Side-chain changes in a minibinder against an Aspergillaceae AA1-like domain-containing protein

Target, an AA1-like domain-containing protein from Aspergillaceae: MRPSFFAVALSFAGACFAAPATESQKWPYSIGDLSLKHLIESDTFDLVWTVTSRGPTGDDLGSTTCHTAWNNGSTPNGPKNPEACFDTAYKYWFPTGASDLESFEIVIEGPEGSATTTIEAGPKYQCGPYTGTIGNIDKECKTTNGGEFYLHQ

Starting minibinder: MSESSPFINEYFYRRLSELFEIVHEIFERNRENTPELNRIIRRLQKAHNEDDFSEEFFEKIEELLAEIMQ

The predicted pose of the binder on its target:
């Protein structure tokens, strides 16, 4: 027989608003393994990245992959059209679009709330001409040097 | 100067996008993140990031997804 202690342990727990926005949980997610390519024939951008939930010490609490594609001249989903990552508890949008591939904002809305970062060129993320031997791609942007972008609330 | 057809790369990326949509549909239907599905997603992401595609790769992924959908 297992005594279950779930009878009621919620005297004050039921009034638990988002008070967990504690000062120690300022960076609930990180983005890494991000890769963007421009496909010449269709004139589209194709973007893939990983979102990782982070604990107070930066521990990996779980992750999901997100993918989106858009035609050149249009924008990926904006603030009124959040899209789901593969784990649908995570949603994303691009507050200012992504017309500047070297500096764009991503918002993640997930289990730990909403947070944002700017993906920008530098030591952790670089854009350049595609230098591989396979045709139909002329530009590639990707995280480098194990780069991660931590999202802030 | 072996020219891969640019349409071959476009074809592979279209197939990759279709597989991402299938994975998304499976997640929406099951509402659950399984280790098996996550492994497939990481393979798709790795293929995208490294341009490591082949018909054999896509056939393998499709086979794995079909098993999950059973």

All structures and outcomes here were computed by prediction, and none was confirmed by experiment.

1. With the change of histidine 48 to asparagine, in the binder's second helix, the predicted complex was about as strong as before. Neither version could be placed reliably on the target, so there were no contacts to compare. The starting design remained the incumbent, the best design so far.

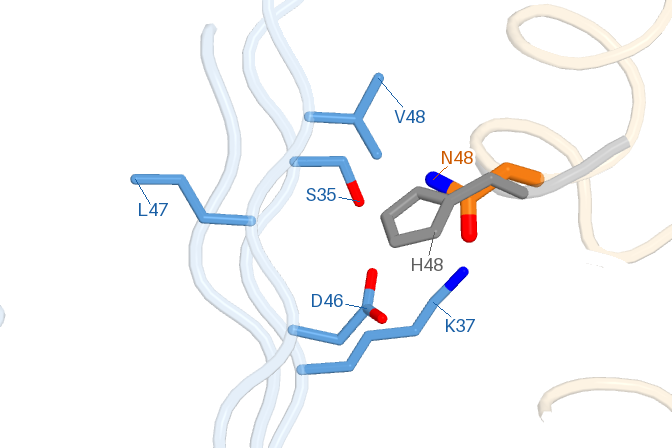
Histidine 48 to asparagine near target Ser35, Lys37 and Asp46, with the old side chain gray, the new one orange and target residues blue. Only one of the repeated predictions is pictured each time, with dashes for its possible hydrogen bonds; some don't hold up in repeat predictions, and the text doesn't count them.

2. The next mutant changed asparagine 9 to methionine in the first helix and glutamate 50 to arginine in the second. The predicted call was no effect on binding. The binder's placement remained uncertain, and neither change was kept.

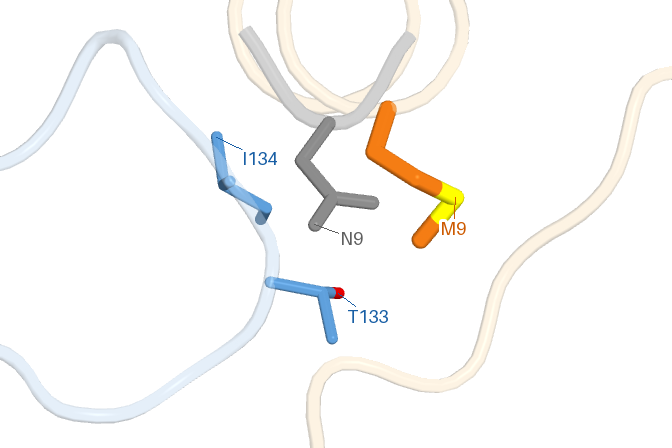
Asparagine 9 to methionine near target Thr133 and Ile134, with the old binder overlaid on the new pose.

3. The predicted affinity of the phenylalanine 27 to valine mutant came out ahead of the incumbent's. The binder now settled into a credible position, with Val27, in the first helix, just grazing target Phe86 and Thr88. So light a contact suggested that the benefit lay in removing a bulky ring. This mutant became the incumbent.

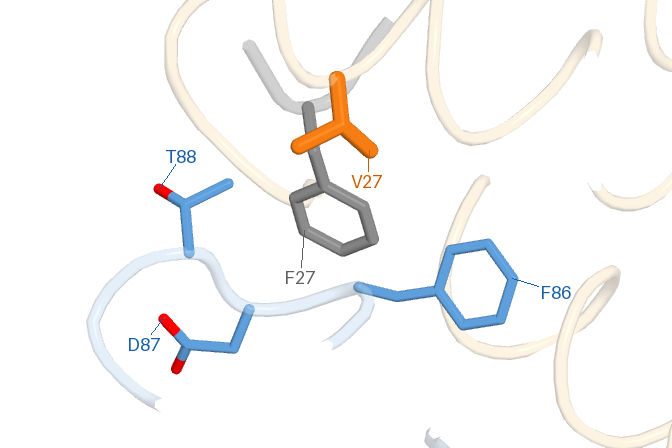
Phenylalanine 27 to valine beside target Phe86, Asp87 and Thr88.

4. On changing histidine 24 to isoleucine, in the first helix, the modelled complex held about as well as before. Histidine had rested against target Cys85 and Phe86, and isoleucine kept only Phe86. Binder His48 and Asn49 gained contacts, while Asn9 left target Gly135. These shifts brought no net benefit, and His24 stayed.

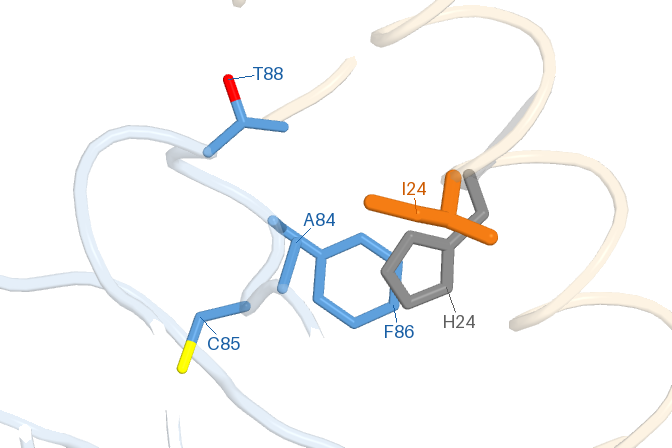
Histidine 24 to isoleucine beside target Cys85 and Phe86.

5. Another first-helix mutant changed tyrosine 13 to valine. The predicted call was greatly enhanced binding. Tyrosine had hydrogen-bonded to target Lys37 and lain against Lys37, Leu39 and Ile137, whereas valine nestled against Lys37, Leu39 and Asp46. Binder Ser17 gained a hydrogen bond to target Asp46, and binder Glu10 gained bonds to the backbone of target Ile40 and Gly135. The smaller side chain probably let the helix sit closer, which outweighed the lost bond. Val13 was carried forward.

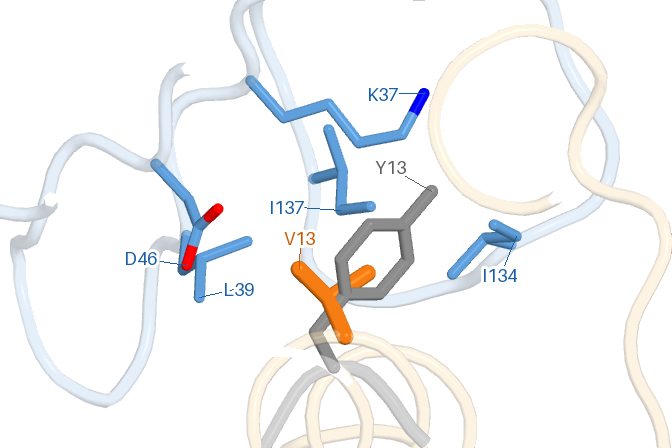
Tyrosine 13 to valine among target Lys37, Leu39, Asp46 and Ile137.

6. For the mutant combining proline 6 to arginine and glutamine 45 to methionine, predicted affinity came out far behind the incumbent's. Neither residue at position 6 made a lasting contact. Gln45, in the second helix, had hydrogen-bonded to target Thr50, Thr65 and the Asp33 backbone; methionine filled the site without those bonds. Binder Phe20, Arg42 and His48 also lost contacts. Leaving polar groups unpartnered was the likelier cause, although the changes were not separated. Both were dropped.

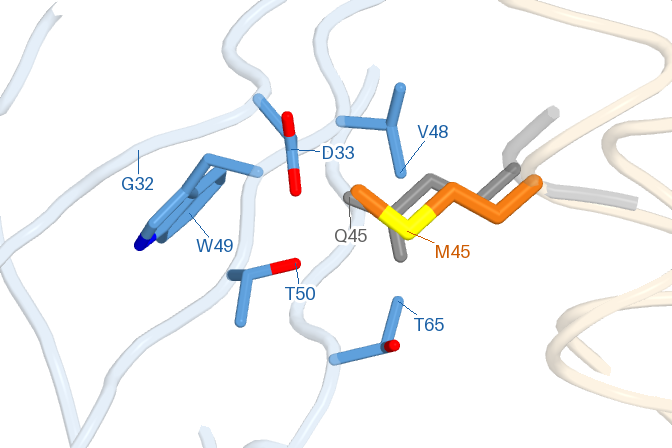
Glutamine 45 to methionine among target Asp33, Val48, Thr50 and Thr65.

7. Owing to the change of serine 17 to threonine, in the first helix, the predicted complex weakened. Both hydroxyls bonded to target Asp46, but binder Glu10 lost its bonds to target Ile40 and Gly135, and binder Val13 left target Lys37. The added methyl group may have nudged a closely seated helix outward. Ser17 stayed.

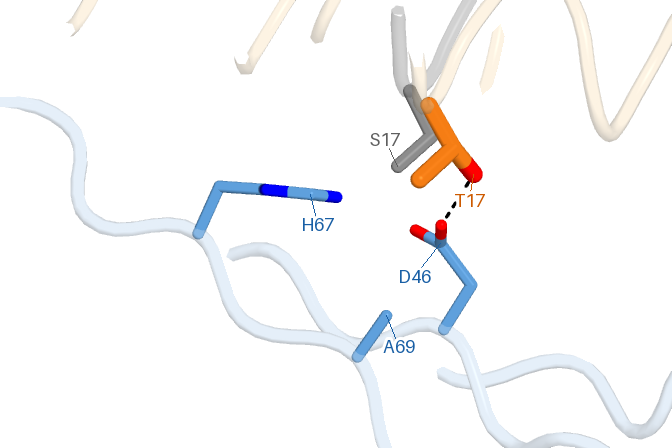
Serine 17 to threonine near target Asp46, His67 and Ala69.

8. The next mutant changed proline 6 to alanine, near the start of the first helix. The predicted call was unchanged binding. Proline had no consistent partner, and alanine only brushed target Asn136, as suited a position at the fringe of the interface. The incumbent stood.

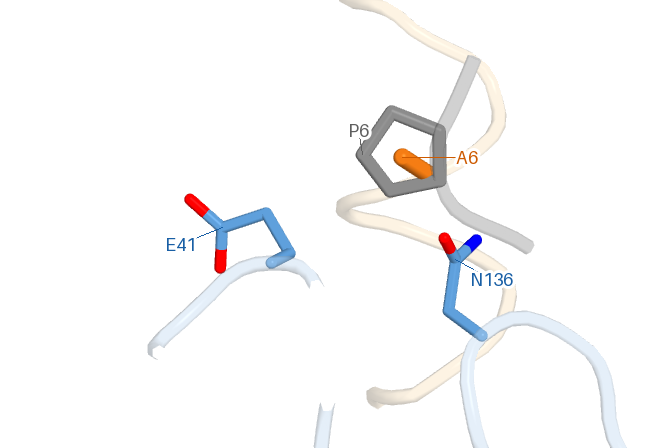
Proline 6 to alanine near target Glu41 and Asn136.

9. The modelled affinity of the valine 27 to tyrosine mutant came out far behind the incumbent's. Valine had merely skimmed target Phe86 and Thr88, while tyrosine lay against Phe86 and Asp87 and hydrogen-bonded to the latter. The added contacts did not explain the loss. Since phenylalanine had also fared worse than valine, a large ring here probably hindered the fit against this target loop. Val27 stayed.

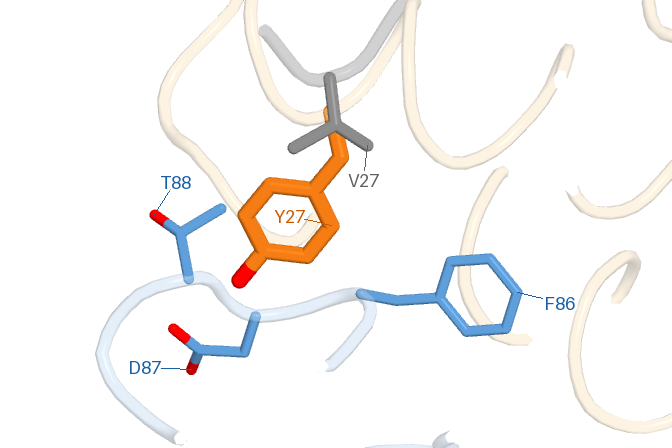
Valine 27 to tyrosine beside target Phe86, Asp87 and Thr88.

10. With glutamate 10 changed to leucine and histidine 48 to tryptophan, the predicted complex stayed about as strong. Leucine gave up Glu10's hydrogen bonds to target Ile40, Glu41, Ser42 and Gly135, but escaped the like charge of Glu41 and lay against Gly135 and Asn136. Tryptophan lost His48's bonds to target Asp46, yet still bonded to Ser35 and Lys37 and covered Lys37, Asp46 and Val48. Binder Val13 shifted toward target Asn136 and Ile137. Gains and losses may have cancelled, and neither change was kept.

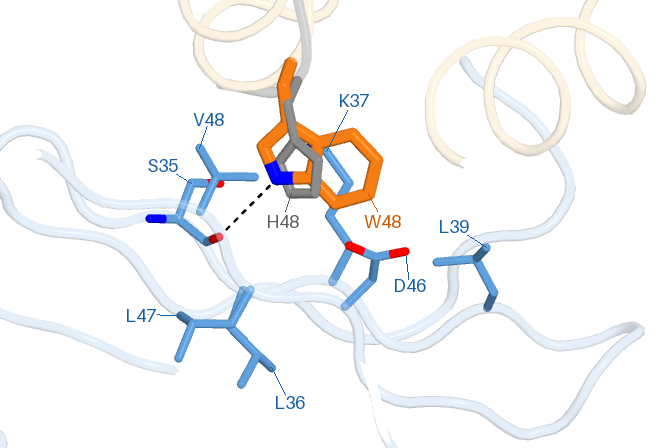
Histidine 48 to tryptophan over target Ser35, Lys37, Asp46 and Val48.

11. Another mutant changed proline 6 to glycine. The predicted call was no difference in binding. Neither residue engaged the target steadily, so exchanging a rigid backbone for a flexible one seemed to matter little here. Pro6 stayed.

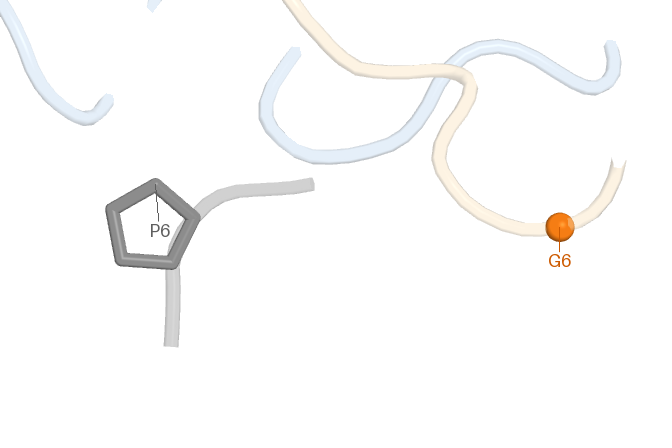
Proline 6 to glycine, with the old binder overlaid on the new pose and no target residue close enough to draw.

12. The predicted affinity of the serine 17 to asparagine mutant came out behind the incumbent's. As with threonine, the hydrogen bond to target Asp46 survived while binder Glu10 and Val13 lost the same contacts. Both replacements were larger than serine, suggesting that size mattered as well as the bond. Ser17 was retained.

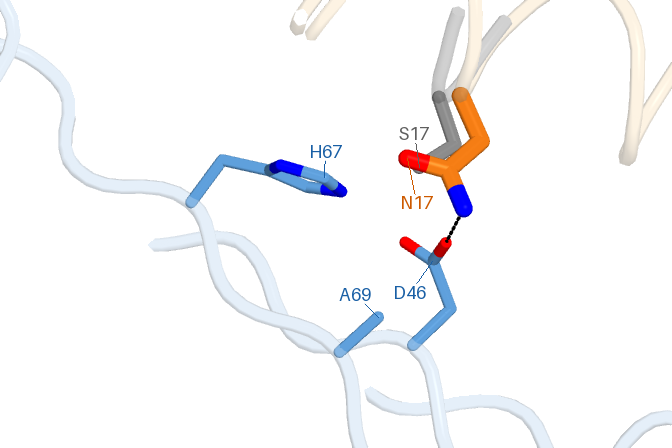
Serine 17 to asparagine near target Asp46, His67 and Ala69.

13. Owing to the change of aspartate 51 to phenylalanine, in the loop after the second helix, the modelled complex weakened greatly. Aspartate, although near the like-charged target Glu140, had formed a salt bridge with target Lys37 and a hydrogen bond to Tyr130. Phenylalanine lay against Lys37, Tyr130, Ile134 and Ile137 but could make neither bond, and binder Glu10 and Val13 lost contacts too. Nonpolar contact apparently could not replace the charge pairing, and Asp51 stayed.

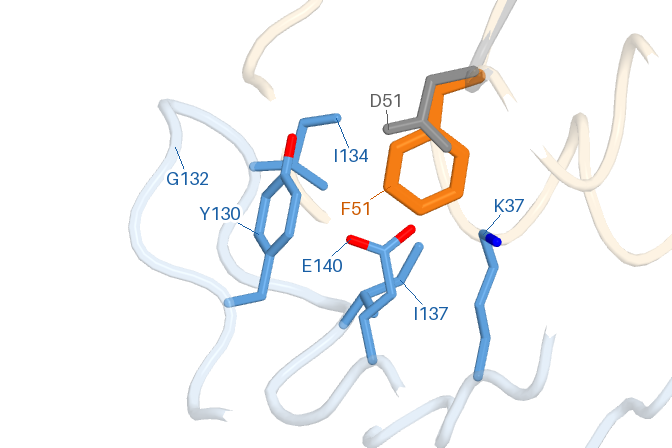
Aspartate 51 to phenylalanine among target Lys37, Tyr130, Ile134 and Glu140.

14. The next mutant changed valine 13 to leucine and serine 17 to glycine. The predicted call was much reduced binding. Leucine touched target Ile137 in place of valine's Lys37, Leu39 and Asp46, and glycine had no hydroxyl to offer Asp46. Binder Glu10 and His48 also lost hydrogen bonds. A poorer fit at 13 or the missing bond at 17 could have been responsible, as could glycine's tendency to loosen a helix. Both changes were dropped.

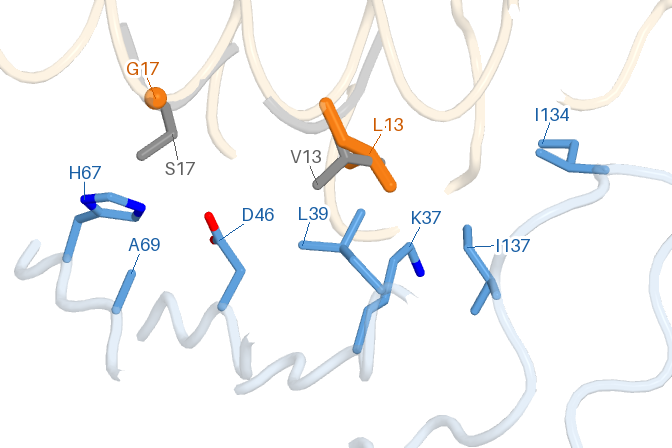
Valine 13 to leucine and serine 17 to glycine near target Lys37, Leu39, Asp46 and Ile137.

15. The predicted affinity of the valine 23 to alanine mutant came out ahead of the incumbent's. Both side chains, on the first helix, rested against target Phe86, so the contacts did not explain the gain. Alanine favors helices more than valine does, and may also have left more room for the ring. Ala23 was carried forward.

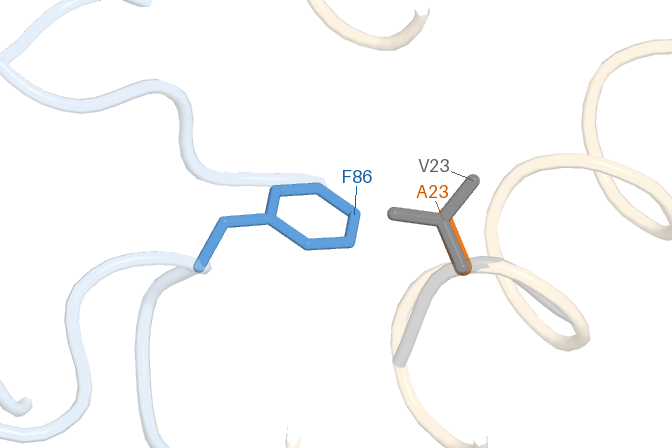
Valine 23 to alanine beside target Phe86.

16. With phenylalanine 7 changed to tyrosine and asparagine 9 to histidine, the predicted complex held about as before. Phe7 had grazed target Glu41 and Asn136, while tyrosine found no regular partner. Asn9 had lain against target Ile134 and Gly135, which histidine only brushed. These contacts early in the first helix seemed to carry little weight, and the incumbent stood.

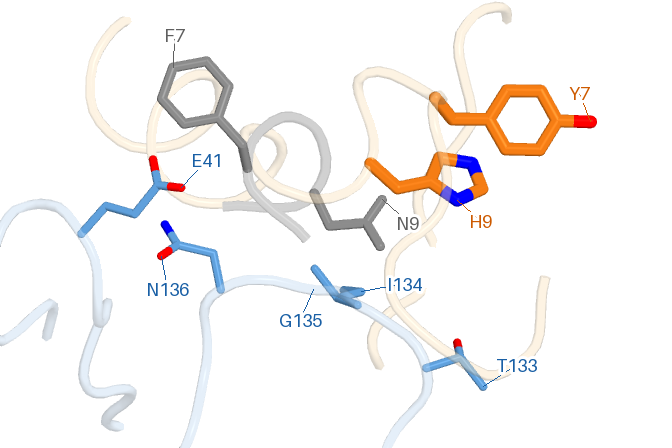
Phenylalanine 7 to tyrosine and asparagine 9 to histidine near target Glu41, Ile134, Gly135 and Asn136.

17. Another mutant changed asparagine 9 to glutamine and tyrosine 11 to asparagine. The predicted call was enhanced binding. Gln9 let go of target Ile134 and Gly135, and Asn11 lightly touched target Glu41 and Asn136, where tyrosine had made no lasting contact. Binder Val13 gained target Ile137, while binder Glu10 lost its contact with target Leu39 and its bonds to the Ile40 and Glu41 backbone. Better nonpolar burial of Val13 may have helped, but the contacts gave no clear explanation and neither change could be credited alone. Both were carried forward.

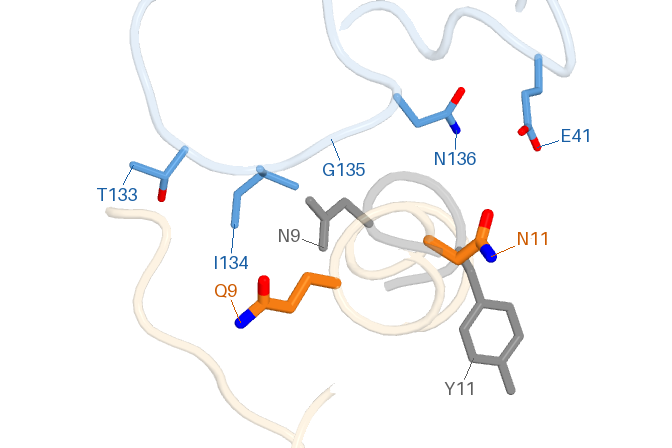
Asparagine 9 to glutamine and tyrosine 11 to asparagine near target Glu41, Ile134, Gly135 and Asn136.

18. The modelled affinity of the histidine 24 to glutamine mutant came out even with the incumbent's. Glutamine leaned on target Phe86 just as histidine and isoleucine had, so this position appeared to accept polar and nonpolar side chains alike. His24 stayed.

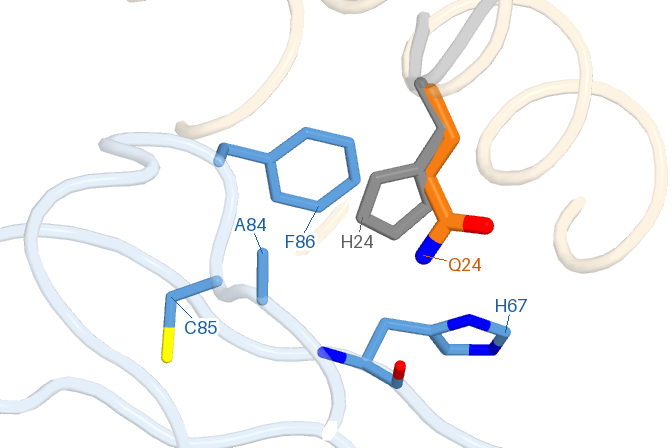
Histidine 24 to glutamine near target Cys85 and Phe86.

19. On changing glutamate 59 to aspartate, in the third helix, the predicted complex was about as strong as before. The charge was preserved and neither side chain engaged the target steadily. The change was not kept.

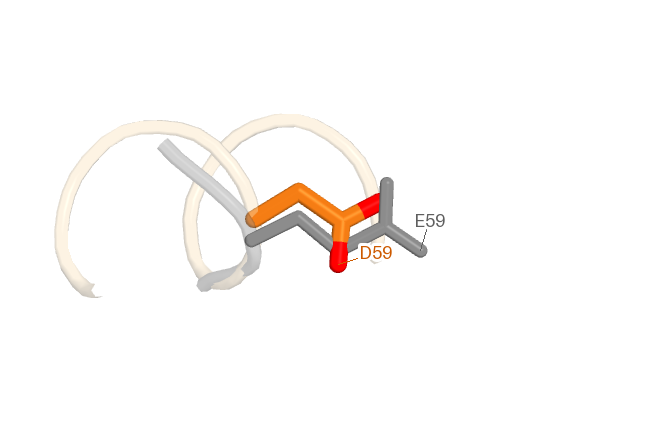
Glutamate 59 to aspartate, with no target residue close enough to draw.

The best design overall was mutant 17, carrying Gln9, Asn11, Val13, Ala23 and Val27. It had a confidently modelled interface and was predicted to bind far better than the start.

Final minibinder: MSESSPFIQENFVRRLSELFEIAHEIVERNRENTPELNRIIRRLQKAHNEDDFSEEFFEKIEELLAEIMQ

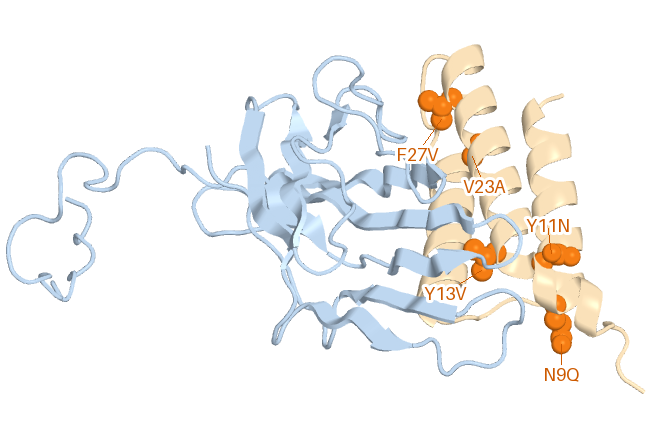
The whole final complex, with the target pale blue, the binder pale orange and the side chains that differ from the start as orange spheres.

The predictions favored compact side chains where the binder's first helix met the target: valine at 13 against target Lys37, Leu39, Asp46 and Ile137, serine at 17 bonding to Asp46, and alanine at 23 and valine at 27 near Phe86. Binder Phe20, Asn33 and Ile41 also covered target Phe86, and Phe12 and Phe53 met target Ile134, although none of these was varied.

Along the second helix and the following loop, the predictions favored polar partners: aspartate at 51 for target Lys37 and Tyr130 and, less certainly, glutamine at 45 for target Thr50, Thr65 and the Asp33 backbone. Binder Arg42, His48 and Asn49 added hydrogen bonds, though His48 was replaceable in a double mutant. Positions 6, 24 and 59 tolerated the single changes tried. The predictions argued against aromatic rings at 13 and 27, anything larger than serine at 17, and nonpolar replacements at 51 and probably 45, even when these touched more of the target.